How does a nanobody grip a helical surface where greasy side chains sit among charged ones? That is the problem posed by this site on a cyclin-like domain-containing protein from a Candidatus Lokiarchaeota archaeon. Covering its nonpolar groups can pay, but stripping water from nearby charges has a cost.

The target sequence is: MIKLNSELLELLPQYVKKLGISREIEGFTKKILVAYLKKANVSGKNPNGVCAGALYLALKLHNKKISQRKIAKAAGVTEVTLRARYKELIEEIDFF

The starting nanobody is: QVQLQESGGGLVQAGGSLRLSCAASGSSSLIFFRGWYRQAPGKEREFVAAITKFGPTEYADSVKGRFTISRDNAKNTVYLQMNSLKPEDTAVYYCAVIDIKDPFSTYWGQGTQVTVSS

Modelled complex:
């Protein structure tokens, strides 16, 4: 469980490289992941899925057009998994 | 069903300040995300700031230290305090929300014009 936090933060640079993500969006994705991990139990979840969900949220909030399929492929997960993780992130972070 | 109304825009000289408001109505419940975006002529709509109930505020690099997002939950309203305004801040400013009931859609306000003269 403790290694999962470190795994998530190591995976993000790999996706940034694969997808050509800006440093601003990478930074925001990291803030989302840190905030989520403070409040959520990610035990048993695929870290690739959690990271992909956070990246999608960051891109959506920055009003960037990138497909769920492209993100899911880069992370090696299904679009179904990405969408599920995104919804869980939204529920746990509670932006308002 | 969510309806958003921005207000507080106007003309201001460089170095000045404005405070934008975004009131939400129509949806009873789980407005999940509130943020500010802006669109200058000929450019794409870009992120400015976001606020969470229990998580971080987030700002675009271009406005950090000058803009502050805040909220008043009793009035269902989010604010953007804009200080040290620059001509480059000239844009239509939009508020936006994500409703947990429809989390893959973003609901936008109609926008308020901010013009910063030098």
């Amino acid at each position: 469980m403790i290694k999962l936090n470190s795994e998530l933060l190591e995976l993000l640079p790999q996706y940034v490289k694969k997808l050509g993500i800006s440093r601003e969006i990478e930074g925001f994705t990291k803030k989302i992941l840190v905030a989520y991990l403070k409040k959520a139990n990610v035990s048993g979840k695929n870290p690739n899925g959690v990271c992909a969900g956070a990246l999608y949220l960051a891109l959506k909030l920055h009003n960037k057009k990138i497909s769920q399929r492209k993100i899911a492929k880069a992370a090696g997960v299904t679009e179904v998994t990405l969408r599920a993780r995104y919804k869980e992130l939204i529920e746990e972070i509670d932006f308002f | 069903q969510v309806q958003l109304q921005e207000s507080g825009g106007g003309l201001v000289q460089a170095g000045g300040s404005l405070r934008l408001s975004c009131a939400a109505s129509g949806s009873s419940s789980l407005i999940f995300f509130r943020g500010w975006y802006r669109q200058a002529p000929g450019k794409e709509r870009e992120f400015v700031a976001a606020i969470t109930k229990f998580g971080p505020t987030e700002y675009a690099d271009s406005v950090k230290g000058r803009f502050t997002i805040s909220r008043d939950n009793a009035k269902n309203t989010v604010y953007l305090q804009m200080n040290s305004l620059k001509p480059e801040d000239t844009a239509v400013y939009y508020c936006a929300v994500i409703d947990i009931k429809d989390p893959f859609s973003t609901y936008w306000g109609q926008g308020t014009q901010v013009t910063v003269s030098s």

Residues are numbered sequentially along each chain, not by an antibody scheme. Every structure and change in binding here is a computed prediction, not a measurement.

Each mutant is built from, and compared with, the current lead, initially the starting nanobody. In that design, binder F32 and F33 in CDR1 cover target I90 and L61, respectively, while F104 in CDR3 nestles among target Y56, R83, Y86 and K87.

Problem: What does F54Y+I100N, in CDR2 and CDR3, do to binding?

Solution: Predicted affinity holds steady. The phenylalanine lay against target D94, whereas the tyrosine meets target K39, E92 and I93. Binder position 100 only grazes the target with either side chain, which may explain why a polar one is tolerated.

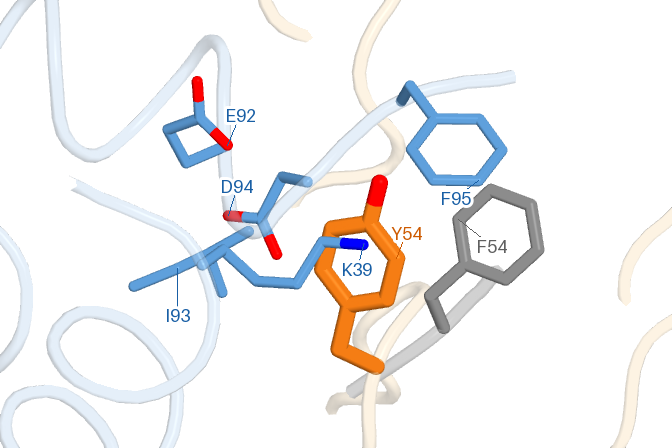
F54Y near target K39, E92, I93 and D94, with the old side chain gray, the new one orange and target residues blue. In every panel, a dashed line is a polar contact in that particular model; a bond that most other predictions lack is treated as absent in the text.

Problem: How does G35K+F54V, in CDR1 and CDR2, fare?

Solution: It is predicted to diminish binding sharply, and no reliable pose emerges. Binder G35 had no stable target contact, and valine removes the ring beside target D94. A lysine may be hard to fit where glycine stood, but neither replacement is isolated.

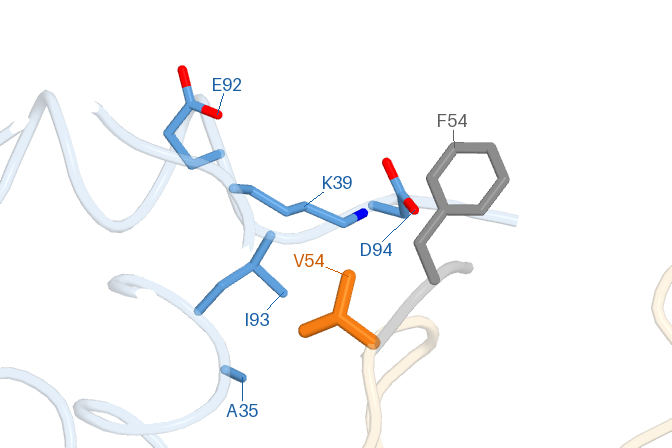
F54V with target A35, K39, E92, I93 and D94.

Problem: What follows from I51W+E58V, both in CDR2?

Solution: Predicted affinity decreases. The tryptophan reaches target F96, where isoleucine had no lasting contact. The valine still touches target F28 but cannot keep the glutamate's salt bridge to target K31. Either the lost charge pair or the added bulk could be responsible.

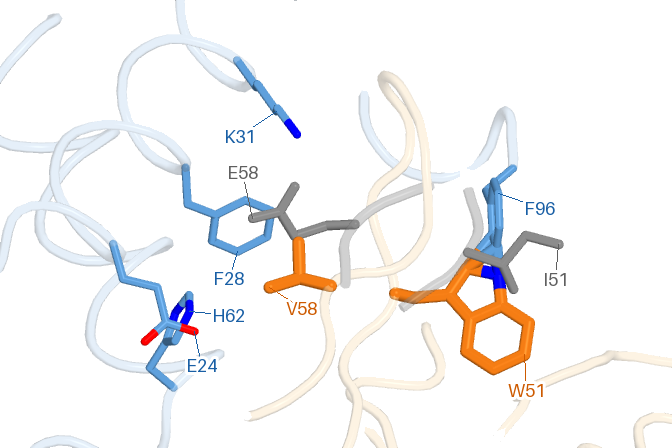
I51W+E58V with target F28, K31, H62 and F96.

Problem: What happens with I98K+F104G in CDR3?

Solution: The pair is predicted to impair binding severely, leaving no trustworthy pose. Binder I98 rested against target K60, so lysine could bring like charges together. Glycine deletes the ring that lay among target Y56, R83, Y86 and K87. Both are plausible liabilities.

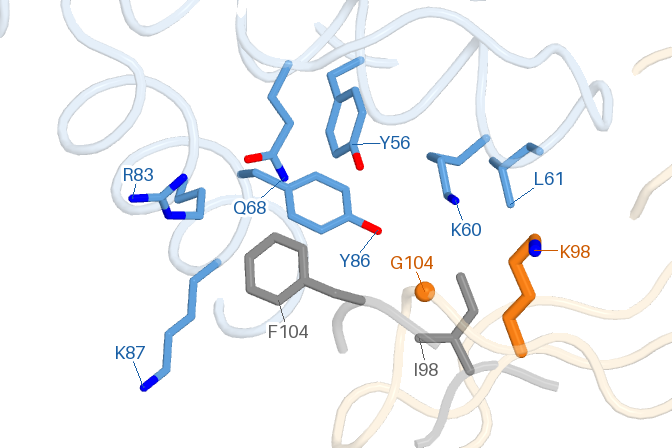
I98K+F104G with target Y56, K60, R83, Y86 and K87.

Problem: What about F54Y+Y59N in CDR2?

Solution: Predicted binding is essentially unchanged. This time the tyrosine stays beside target D94, as phenylalanine did, and binder position 59 just brushes target E24 before and after. Neither position seems to gain or lose much.

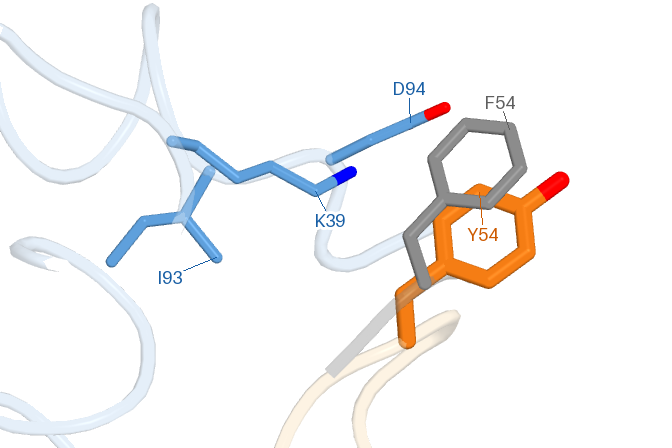
F54Y with target K39, I93 and D94.

Problem: How does I31W+G35F in CDR1 affect binding?

Solution: It is predicted to diminish binding. Binder position 31 stays out of steady contact, while the new phenylalanine reaches target L61. However, framework R45 loses its backbone hydrogen bond to target N63, and binder D61 no longer nestles against target E24. The extra bulk may unsettle the fit.

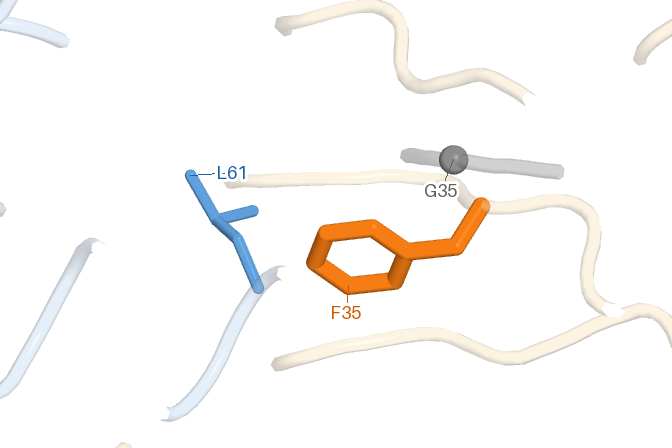
G35F beside target L61.

Problem: What is the effect of R34M+F54A, in CDR1 and CDR2?

Solution: Predicted affinity stays level. Neither residue at binder position 34 engages the target steadily, and alanine still touches target D94. Binder T52 gains a hydrogen bond to the backbone of target F95. The ring at position 54 looks dispensable here.

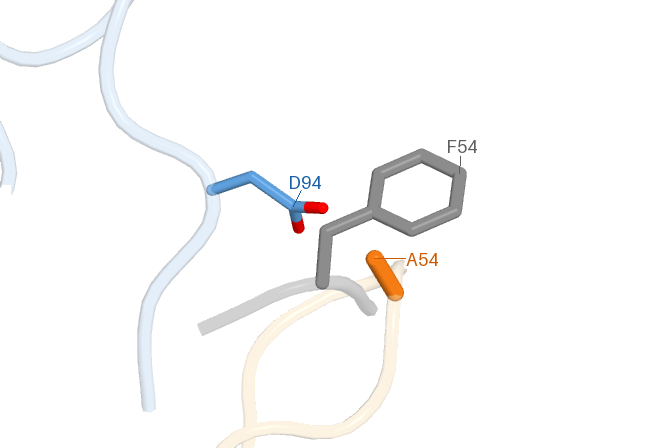
F54A near target D94, with the old binder overlaid on the new pose.

Problem: Where does T52I+P56L in CDR2 take the design?

Solution: It is predicted to improve binding, and this mutant becomes the current lead. The threonine only skimmed target D94, F95 and F96, but isoleucine settles against target F28 and L61, a natural nonpolar match. Leucine reaches target K31, whose long side chain offers a greasy flank, where proline had no regular contact. Both may contribute.

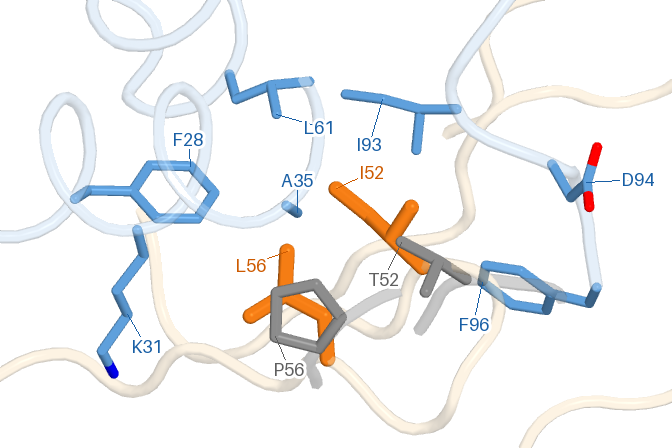
T52I+P56L with target F28, K31, L61 and F96.

Problem: How does R34V+K53N, in CDR1 and CDR2, compare?

Solution: Predicted affinity barely moves. Valine adds a contact with target L61, while binder F33 loses its own. Asparagine trades the lysine's salt bridge with target D94 for a hydrogen bond to the backbone of target I93. Gains and losses may cancel.

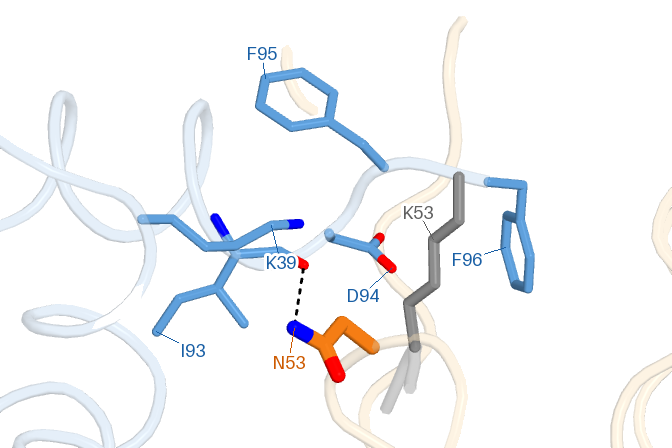
K53N with target I93, D94 and F95.

Problem: What does I100L+F104Y do in CDR3?

Solution: It leaves predicted binding about the same. Leucine meets target I90 as isoleucine did. Tyrosine keeps the backbone hydrogen bond to target K60 and stays against target R83 and Y86, though no longer Y56 or K87. These similar side chains appear to be adequate substitutes.

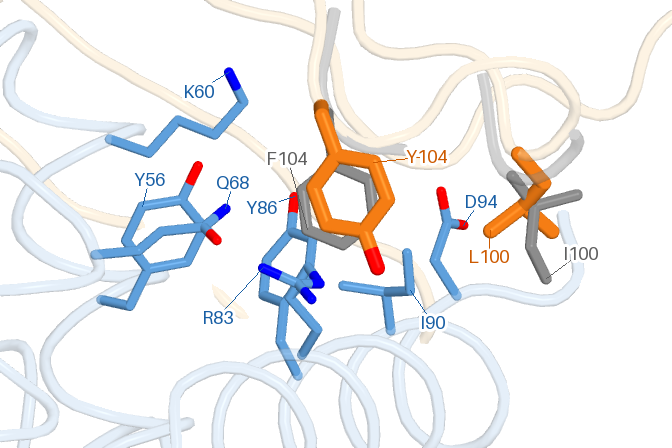
I100L+F104Y with target K60, R83, Y86 and I90.

Problem: What comes of F54W+P103L, in CDR2 and CDR3?

Solution: No real change in affinity is predicted. Tryptophan moves from the phenylalanine's place by target D94 to A35, K39 and I93. Leucine keeps the backbone hydrogen bond to target Y86 and adds contact with Y86, K87 and I90. Binder F32 loses target I93, which may offset the new contacts.

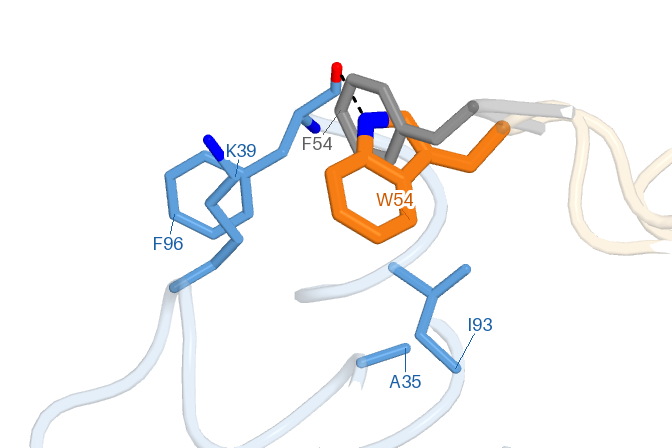
F54W with target A35, K39 and I93, with the old binder overlaid on the new pose.

Problem: How does the design respond to I51N+F104W, in CDR2 and CDR3?

Solution: Predicted affinity is much as before. Binder position 51 has no steady target contact either way. Tryptophan retains the backbone bond to target K60 and lies against target R83, Y86 and K87, suggesting that this patch accepts various aromatic rings.

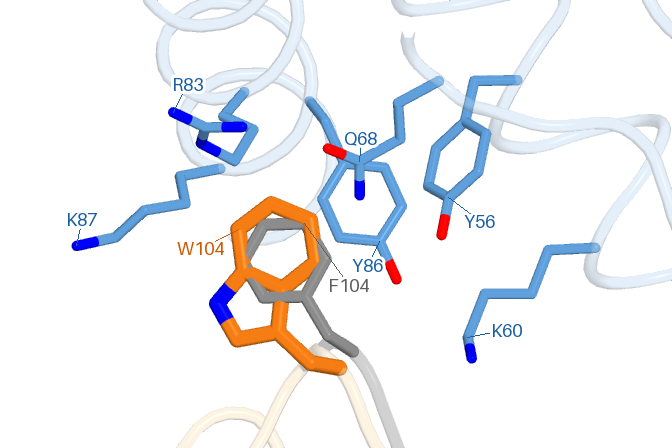
F104W with target K60, R83, Y86 and K87.

Problem: What results from F33K+R34S in CDR1?

Solution: Predicted affinity decreases steeply. Lysine takes the phenylalanine's place against target L61, putting a charge by a nonpolar side chain, a plausible cost. Serine, like arginine, makes no steady target contact. Binder R45 also loses its backbone bond to target N63.

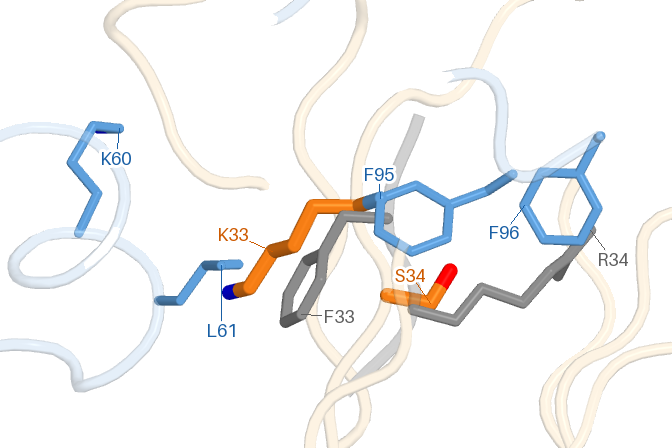
F33K+R34S with target K60, L61, F95 and F96.

Problem: What does F33W+E58S, in CDR1 and CDR2, bring?

Solution: It is predicted to boost binding greatly, making this mutant the current lead. Serine gives up the salt bridge to target K31, keeps touching target F28 and gains a hydrogen bond to target H62, a good job for a small hydroxyl.

Tryptophan only skims target L61, which phenylalanine covered. Binder F32 now reaches L61, and binder R34 hydrogen-bonds to the backbone of target K60 despite their like charges, although binder F104 loses its own bond to K60. The benefit may come from this resettling, and neither replacement can claim it alone.

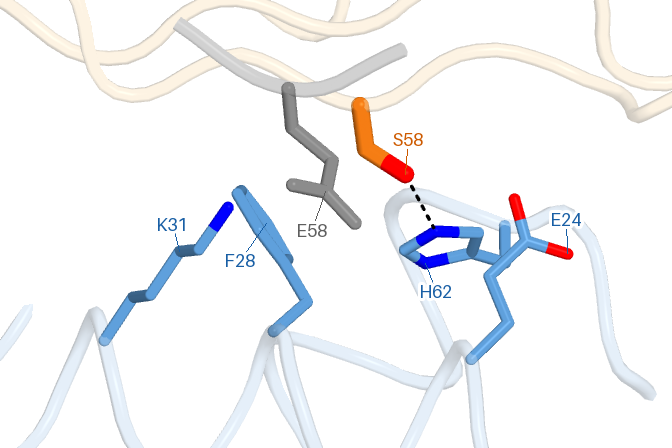
E58S with target E24, F28, K31 and H62.

Problem: What is the outcome of F54I+S58W in CDR2?

Solution: It is predicted to impair binding heavily. Binder position 54 goes from no steady contact to brushing target D94. Tryptophan lies against target F28 and K31 but lacks the serine's hydrogen bond to target H62. The pose shifts and binder R34 loses its bond to target K60, perhaps because the large ring needs more room.

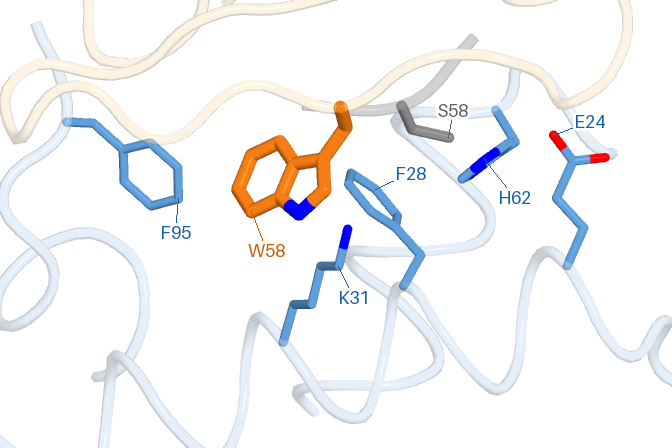
S58W with target F28, K31 and H62.

Problem: How does L30F+L56R, in CDR1 and CDR2, perform?

Solution: Predicted affinity decreases markedly. Binder position 30 loses its faint touch on target F95. Arginine leaves the leucine's spot by target K31, forming a salt bridge with target D94 and a hydrogen bond to the backbone of F96. The pose shifts, and binder F32 loses target L61, I93 and D94, apparently a poor exchange.

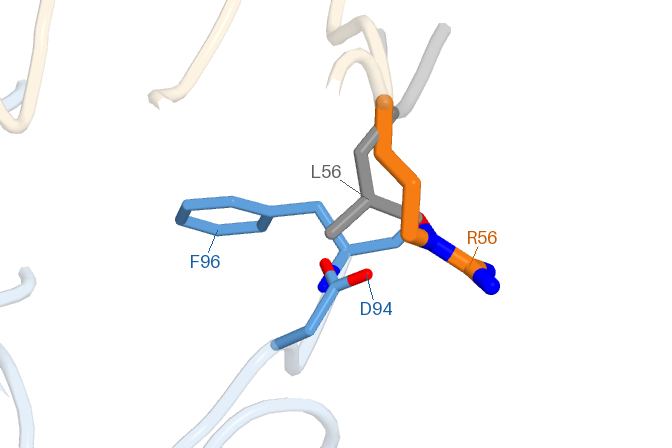
L56R with target D94 and F96, with the old binder overlaid on the new pose.

Problem: What happens with R34G+S58T, in CDR1 and CDR2?

Solution: The pair is predicted to diminish binding greatly. Glycine erases the arginine's hydrogen bonds to target K60 and N63 and its contact with target L61. Threonine touches target F28 and H62 without the serine's hydrogen bond. Either loss could matter.

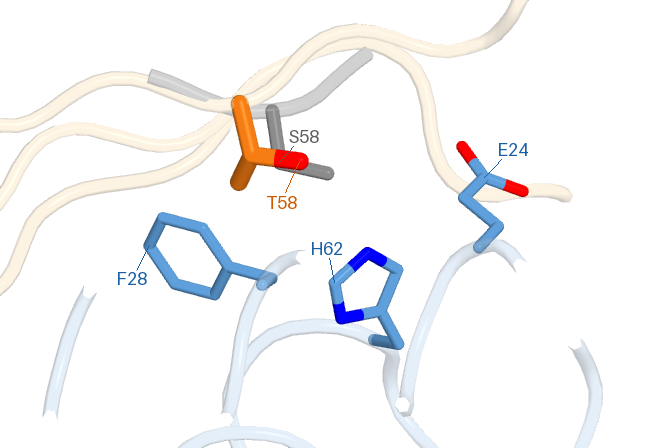
S58T with target E24, F28 and H62.

The best design overall carries F33W+T52I+P56L+E58S. It has a confidently modelled interface and is predicted to bind far better than the start.

Its sequence is: QVQLQESGGGLVQAGGSLRLSCAASGSSSLIFWRGWYRQAPGKEREFVAAIIKFGLTSYADSVKGRFTISRDNAKNTVYLQMNSLKPEDTAVYYCAVIDIKDPFSTYWGQGTQVTVSS

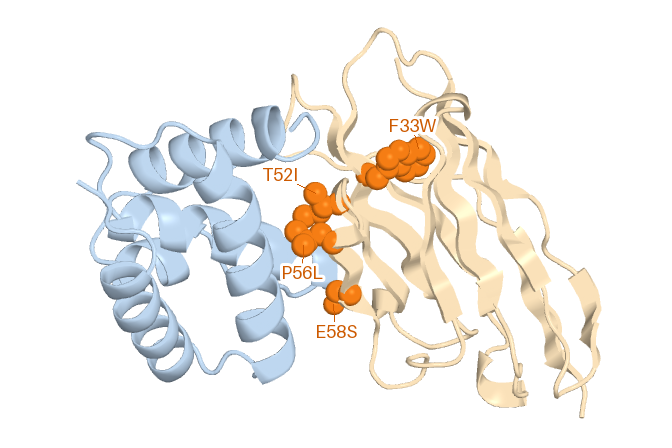
The whole final complex, with the target pale blue, the binder pale orange and side chains that differ from the start as orange spheres.

So what does this target want? The predictions favor nonpolar cover for target F28, I32, L61, I90 and I93, shared between binder F32 and I52, with binder L56 alongside target K31. They favor a small hydrogen-bonding serine at binder position 58, facing target H62, together with tryptophan at 33. In that setting, binder R34 bonds to target K60 and N63, while framework Y37, R45 and F47 hold the target's L61 to N63 stretch. Binder position 104 suits an aromatic ring against target R83 and Y86, whereas positions 54 and 100 tolerate variety.

The predictions argue against large residues at binder position 35, lysine at 33 or 98, arginine at 56, glycine at 34 or 104, and exchanging S58 for something bulkier. Each warning comes from paired replacements, so individual blame is uncertain. Above all, a new contact or salt bridge is a poor bargain in these models when it comes with the loss of the existing grip around target L61.